Scientist: The target is a CFEM domain-containing protein from Sordariomycetes fungi: MQSNHLMIALLATLVAAQDLSGLPACSAQCFTTALPKSKCADTTDFHCLCASKAFIDDVKKCAVKACKTKEQDITLDWARNECHDAGVGI

The starting binder is a nanobody, numbered sequentially along its chain: QVQLAETGGGLVQPGGARTLSCAASESIDDFVYMGWYRQAPGKPRELVAEINPYDGTRYGDSLKGRFTISRDNAANTVNLQMNNLAPEDTALYYCNARDLPGGIDVHYWGQGTQVTVSS

Structure prediction before any mutation:
């Protein structure tokens, strides 16, 4: 029980710290703010997140408002790559 | 015209290490990604590593922690540290810069630098 709890805590910490690594500051908050729209039980599950059109659309809309053009491009490419790695094309 | 110049290739013994460097004619922060691809004889070109201006990195699946990409803004280079090299790493290594004008993927390539791993 405690080793499973420790492993879960380590994975959650790594996911929170690294899942948004490589995103411009302007768009990083877009991902965290959009999480409730995903309706995913596990908000670290990119397969679920990427399958949620509401989540993806909200991140895109947020990035368009918050970022300059190059940062928008980086944000969308980053999301596309993470979702592809999770088995969901966007 | 974007120009990319690779250095650091050559002969290396199995288990050895090598650092490849790519100098760009424009600021390395002007691209959405810069990185390295490789092509061994008879194989398709494959991603080795890429890095964006915010230190976001991606690595090819076969490279499992042996390779590390980094940016050096002072030198305006993108560098690939390769460790524990094996004969399967023998390939022509290409520097790549990637941009997304209007969402369209545009790649710029260097001429390539040969890395040969043999005893």
């Amino acid at each position: 029980m405690q080793s499973n709890h420790l492993m879960i805590a380590l994975l959650a910490t790594l996911v929170a710290a690294q899942d948004l690594s490589g995103l411009p500051a302007c768009s990083a908050q877009c991902f965290t703010t959009a999480l409730p729209k995903s309706k995913c039980a596990d908000t670290t599950d990119f397969h679920c997140l990427c399958a949620s059109k509401a989540f993806i659309d909200d991140v895109k809309k947020c990035a368009v408002k918050a970022c300059k053009t190059k940062e928008q491009d980086i944000t969308l490419d980053w999301a596309r790559n993470e979702c592809h790695d999770a088995g969901v094309g966007i | 015209q974007v120009q990319l110049a690779e250095t650091g290739g050559g002969l290396v013994q199995p288990g050895g290490a090598r650092t490849l460097s790519c100098a760009a004619s424009e600021s390395i922060d002007d691209f959405v990604y810069m990185g390295w691809y490789r092509q061994a004889p008879g194989k398709p070109r494959e991603l080795v590593a890429e890095i964006n201006p915010y230190d976001g990195t991606r690595y090819g699946d076969s490279l499992k922690g042996r390779f590390t990409i980094s940016r050096d803004n002072a030198a305006n280079t993108v560098n690939l540290q390769m460790n524990n090299l094996a004969p399967e790493d023998t390939a022509l290594y290409y520097c790549n810069a990637r941009d997304l004008p209007g969402g369209i993927d545009v790649h710029y390539w260097g001429q390539g630098t040969q890395v040969t791993v043999s005893s």

Where do they meet?

Colleague: The site is a largely acidic helical stretch of the target, from K70 to D85, and a loop around G22. The nanobody reaches it with its three binding loops, CDR1, CDR2 and CDR3. All structures and binding effects here are computed estimates, untested by experiment.

Scientist: In the first round, does P to I at position 53 make the nanobody a weaker binder?

Colleague: Yes, it is predicted to be weaker. This CDR2 proline rests against the target's I74, and with isoleucine there is no reliable placement of the binder. Both are nonpolar, so proline's compact ring or its restraint on the backbone may be what matters.

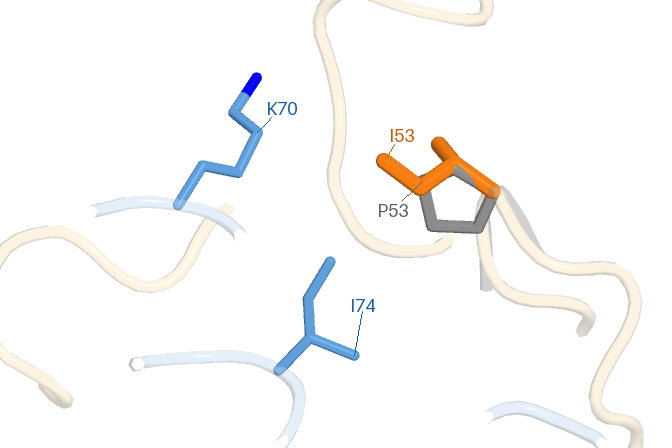
P to I at position 53 near target K70 and I74, with the old side chain gray, the new one orange and target residues blue. The close-ups each come from a single predicted structure, whose polar contacts are dashed; the text follows the consensus of the predictions, so the two can differ.

Scientist: Should G to Q at position 103, in CDR3, count as a gain of binding?

Colleague: Yes, a predicted gain. Glycine has no lasting contact, whereas glutamine lies against the target's L76 and hydrogen bonds to D73 and R80. Its amide can both donate and accept hydrogen bonds, which suits neighbors of opposite charge. Q103 enters the working design.

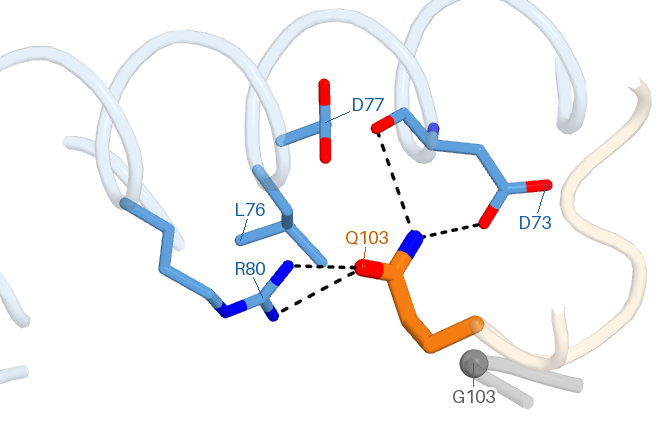
G to Q at position 103, with target D73, L76, D77 and R80.

Scientist: I'm curious whether Y to K at position 54 holds the target more firmly.

Colleague: No, far less firmly in the prediction. The CDR2 tyrosine touches the target's G22, L23, P24 and I74, and both packs against and hydrogen bonds to E71. With lysine, the complex is uncertain. A slender, charged chain probably cannot replace a broad ring bridging loop and helix, even with an acid nearby.

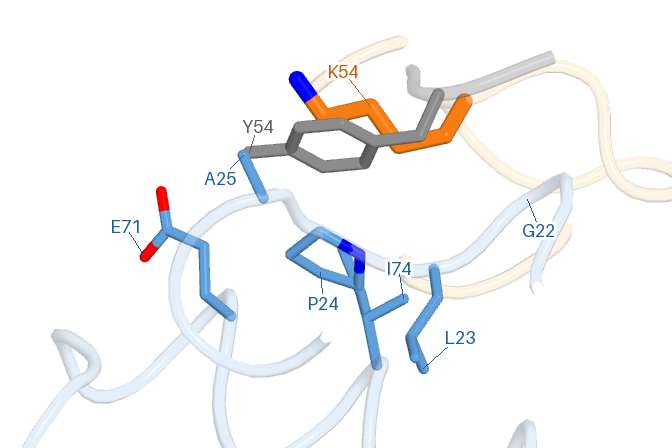
Y to K at position 54, with target G22, L23, P24, E71 and I74.

Scientist: Does D to W at position 29, in CDR1, weaken binding?

Colleague: No, predicted binding is about unchanged. Aspartate hydrogen bonds to the target's K70 through its backbone, while tryptophan only grazes that lysine. The large ring finds little to cover, and we keep D29.

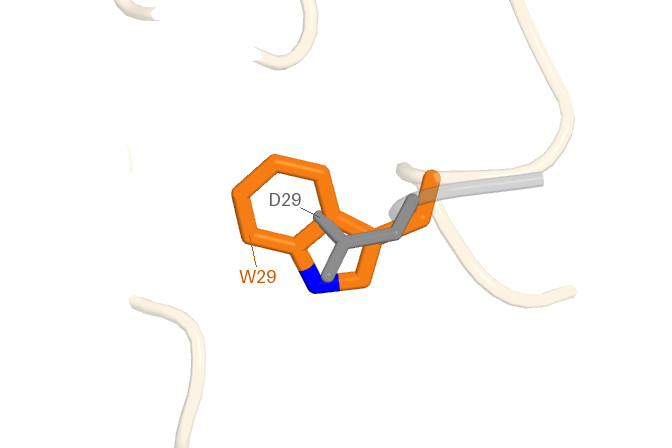
D to W at position 29, with no target residue close enough to draw.

Scientist: Is V to Y at position 32 a gain-of-binding substitution?

Colleague: No, it is computed to be roughly neutral. The CDR1 valine touches the target's I74. Tyrosine also reaches K70 and hydrogen bonds to D73, as does the backbone of the binder's G102. But CDR2 gives up packing between N52 and target G22, P53 and I74, and Y54 and E71. The gains and losses seem to cancel, so valine stays.

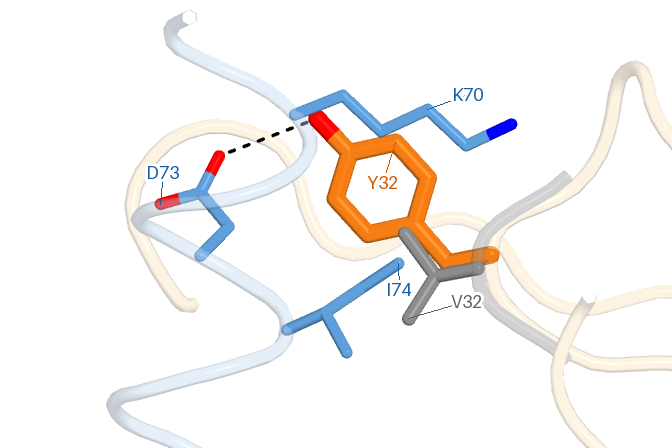
V to Y at position 32, with target K70, D73 and I74.

Scientist: Take D to T at position 55, G to N at position 56 and R to L at position 98 together. Is the target held more firmly?

Colleague: No, predicted binding is far weaker. D55 and G56 in CDR2 only skim the target's loop, while R98 in CDR3 forms a salt bridge with D77. The variant has no dependable binding arrangement. Leucine cannot supply that charge pairing, but this round cannot separate the three substitutions.

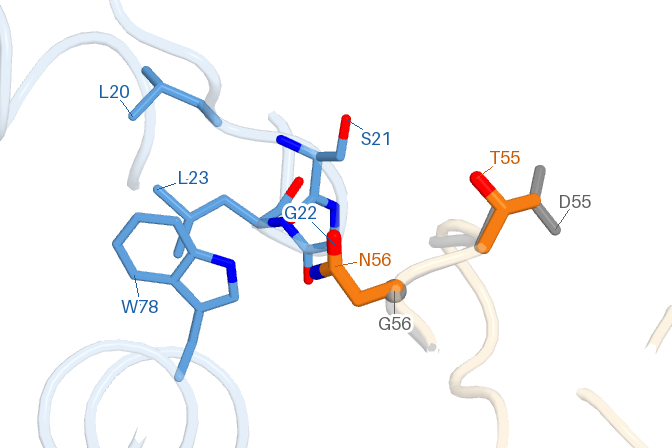
D to T at position 55 and G to N at position 56, laid onto the earlier pose, with target S21, G22 and W78.

Scientist: Does G to D at position 56, alone, make a weaker binder?

Colleague: Yes, much weaker by prediction. Glycine sits lightly beside the target's S21 and G22, and with aspartate no convincing complex emerges. Adding negative charge beside an acidic surface may cause repulsion.

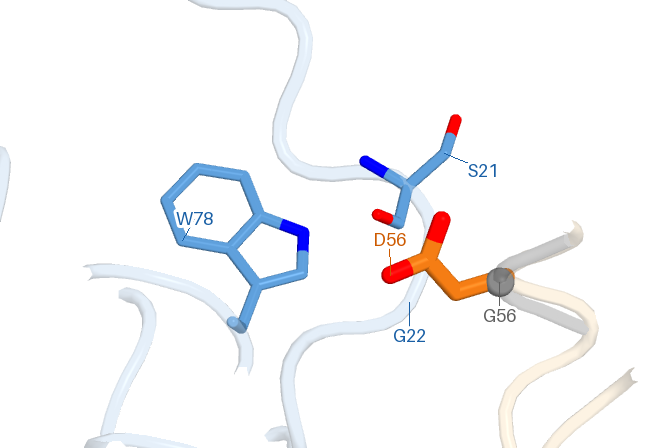
G to D at position 56, laid onto the earlier pose, with target S21, G22 and W78.

Scientist: Should R to V at position 58 be considered a gain?

Colleague: No, a large predicted loss. This CDR2 arginine lies along the target's N81 and forms a salt bridge with D85. Valine, short and uncharged, scarcely reaches N81. The binder's N52 also loses its packing on G22, and Q103 its hydrogen bond to R80, suggesting that the arginine steadies the wider interface.

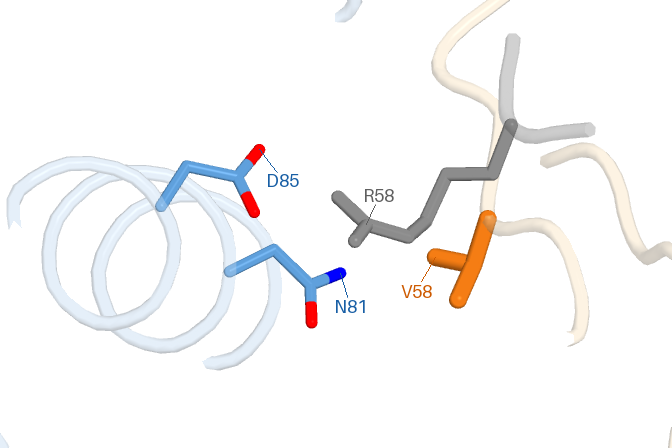
R to V at position 58, with target N81 and D85.

Scientist: Would R to G at position 98 leave the target more firmly bound?

Colleague: No, less firmly, as modeled. The salt bridge to the target's D77 disappears, glycine makes no consistent contact, and the binder shifts. Its V32 picks up D73, but Y33 loses a hydrogen bond to D77, L100 its packing there, and Q103 its bond to D73. R98 appears to help position its neighbors in this arrangement.

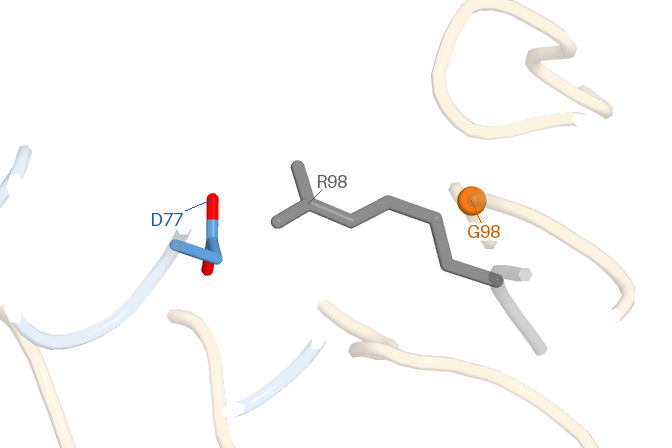
R to G at position 98, with target D77.

Scientist: Does L to F at position 100, in CDR3, weaken binding?

Colleague: Yes, it is expected to. Leucine rests on the target's D73 and D77, while phenylalanine keeps only D73. The binder's Q103 also loses its contacts with D73, L76 and R80. The bulkier ring may keep CDR3 from settling against the helix.

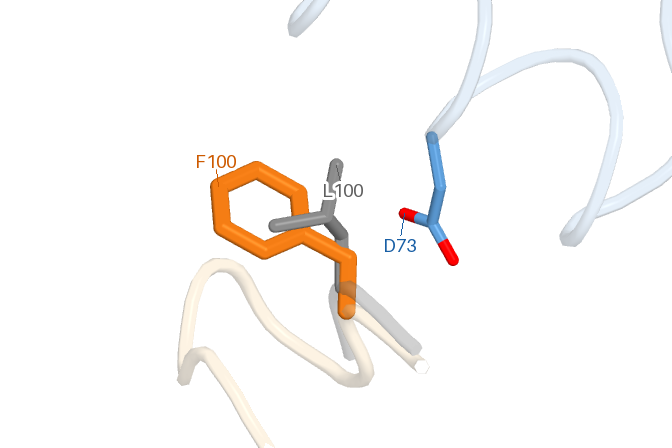
L to F at position 100, with the old binder laid onto the new pose and target D73 drawn.

Scientist: Is Q to H at position 103 a gain?

Colleague: No, it loses predicted binding. Histidine retains glutamine's hydrogen bond to the target's D73 but misses R80 and L76, and a new contact between the binder's V32 and K70 does not compensate. The shorter, stiffer side chain probably cannot span the same patch.

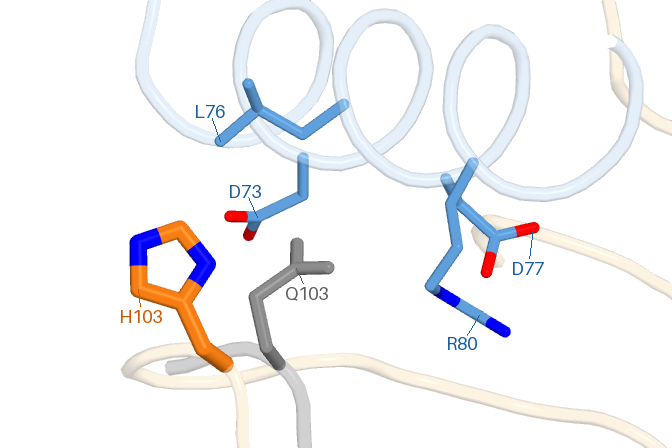
Q to H at position 103, with target D73, L76, D77 and R80.

Scientist: I wonder whether L to P at position 100 gives a firmer hold.

Colleague: Yes, a firmer one is predicted. Proline trades leucine's contacts with the target's D73 and D77 for the nonpolar I74, and the binder repositions. Its F31 now meets K70, E71 and I74, while V32 leaves I74 and Y54 leaves E71. The benefit may come from this new seating as much as from proline itself. P100 joins the working design.

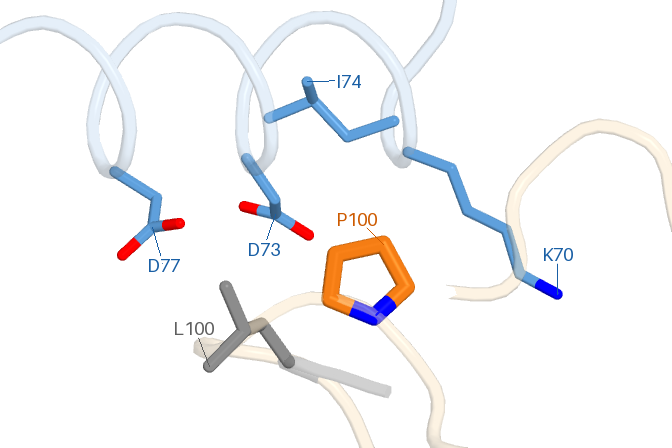
L to P at position 100, with target K70, D73, I74 and D77.

Scientist: Now combine Y to R at position 33, G to R at position 56 and P back to L at position 100. Is that a weaker binder?

Colleague: No, a stronger one by prediction. In CDR1, Y33 touches the target's I74 and hydrogen bonds to D77; arginine instead makes a salt bridge with D77 and a hydrogen bond to N81. Where G56 hardly touches the target, R56 pairs with D19 and E82, hydrogen bonds to S21 and lies against S21 and G22. Leucine exchanges proline's I74 contact for D73, L76 and D77.

The binder shifts again: F31 lets go, V32 settles on D73 and I74, and D30's backbone bonds to K70. Positive charges meeting acids plausibly explain the gain, though no substitution can be credited alone. All three carry forward.

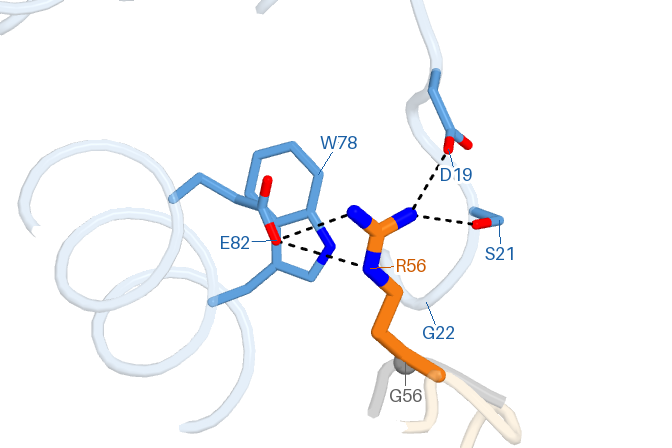
G to R at position 56, with target D19, S21, G22, W78 and E82.

Scientist: Should Q to R at position 103 count as a gain?

Colleague: No, predicted binding is about the same. In the working design, glutamine now simply packs against the target's L76. Arginine does that too, but brings its charge near the target's positive K60. It finds no acidic partner, and glutamine stays.

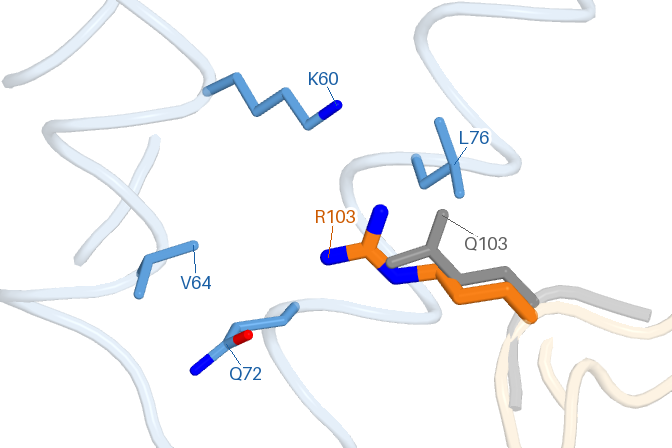
Q to R at position 103, with target K60, V64, Q72 and L76.

Scientist: Do R to Y at position 56, R to N at position 58 and Q to G at position 103 together hold the target more firmly?

Colleague: No, far less firmly in the prediction, and the binder's placement becomes uncertain. The substitutions remove the charges that pair with the target's D19, E82 and D85, plus the side chain covering L76. The loss at position 58 echoes the valine result, but each substitution's share is unknown.

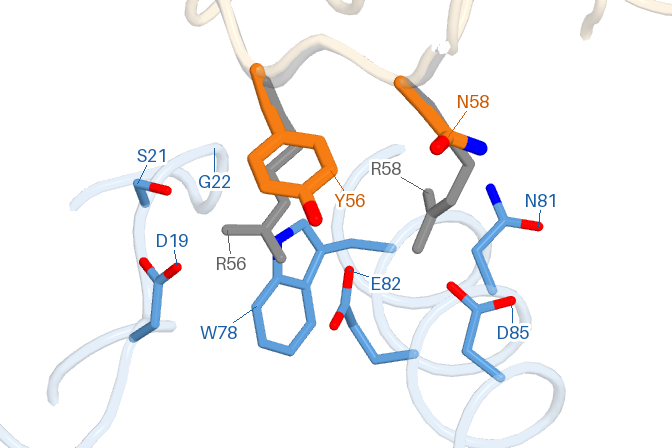
R to Y at position 56 and R to N at position 58, laid onto the earlier pose, with target D19, E82, N81 and D85.

Scientist: Does R to E at position 56 weaken binding?

Colleague: Yes, the predicted loss is large. Arginine bridges the target's D19 and E82, and with glutamate there is no trustworthy model of the complex. The reversal would put an acid among acids, so repulsion is a likely cause, as with aspartate earlier.

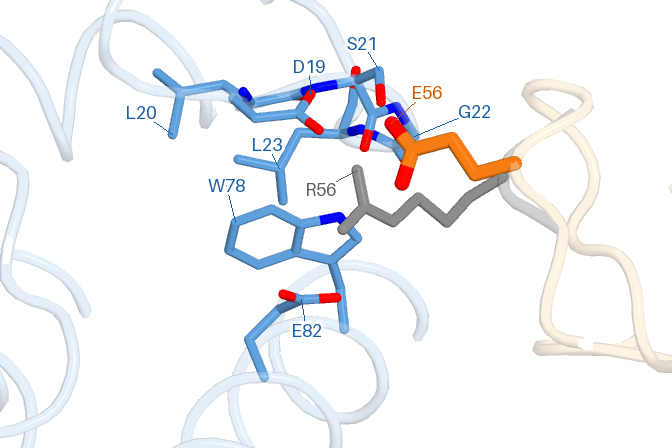
R to E at position 56, with target D19, S21, G22 and E82.

Scientist: Which design comes out best overall?

Colleague: The one from round 13, with Y to R at position 33, G to R at position 56 and G to Q at position 103 relative to the start. Its modeled interface is confident, and it is predicted to bind far better than the starting nanobody: QVQLAETGGGLVQPGGARTLSCAASESIDDFVRMGWYRQAPGKPRELVAEINPYDRTRYGDSLKGRFTISRDNAANTVNLQMNNLAPEDTALYYCNARDLPGQIDVHYWGQGTQVTVSS

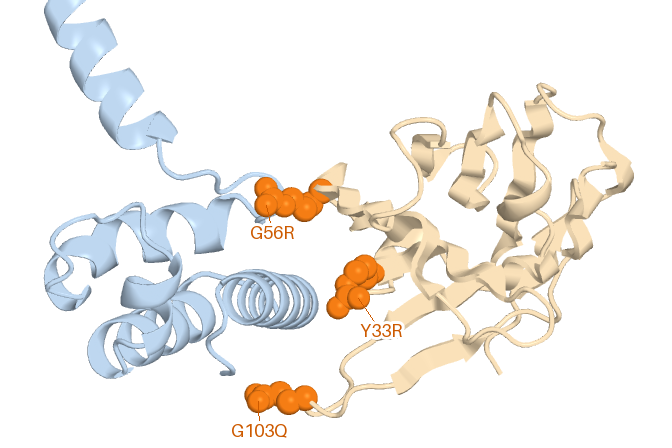
The final complex, with the target pale blue, the binder pale orange and side chains that differ from the start as orange spheres.

Scientist: So what does this target want from a binder?

Colleague: The predictions favor long, positive side chains facing its acids: binder R56 at D19 and E82, R58 at D85, and R33 at D77. R98 is worth keeping too, although its salt bridge, useful earlier, is not among the final contacts. They also favor P53 against the target's I74 and an aromatic Y54 spanning loop and helix. Position 100 accepts leucine or proline, depending on how the binder sits, and position 103 suits a long, flexible side chain that reaches L76.

They argue against acids at position 56, short uncharged residues at 58, lysine at 54, isoleucine at 53, phenylalanine at 100 and histidine at 103. Larger rings at 29 or 32 bring no predicted benefit, and neither does extra positive charge at 103, where it faces the target's K60.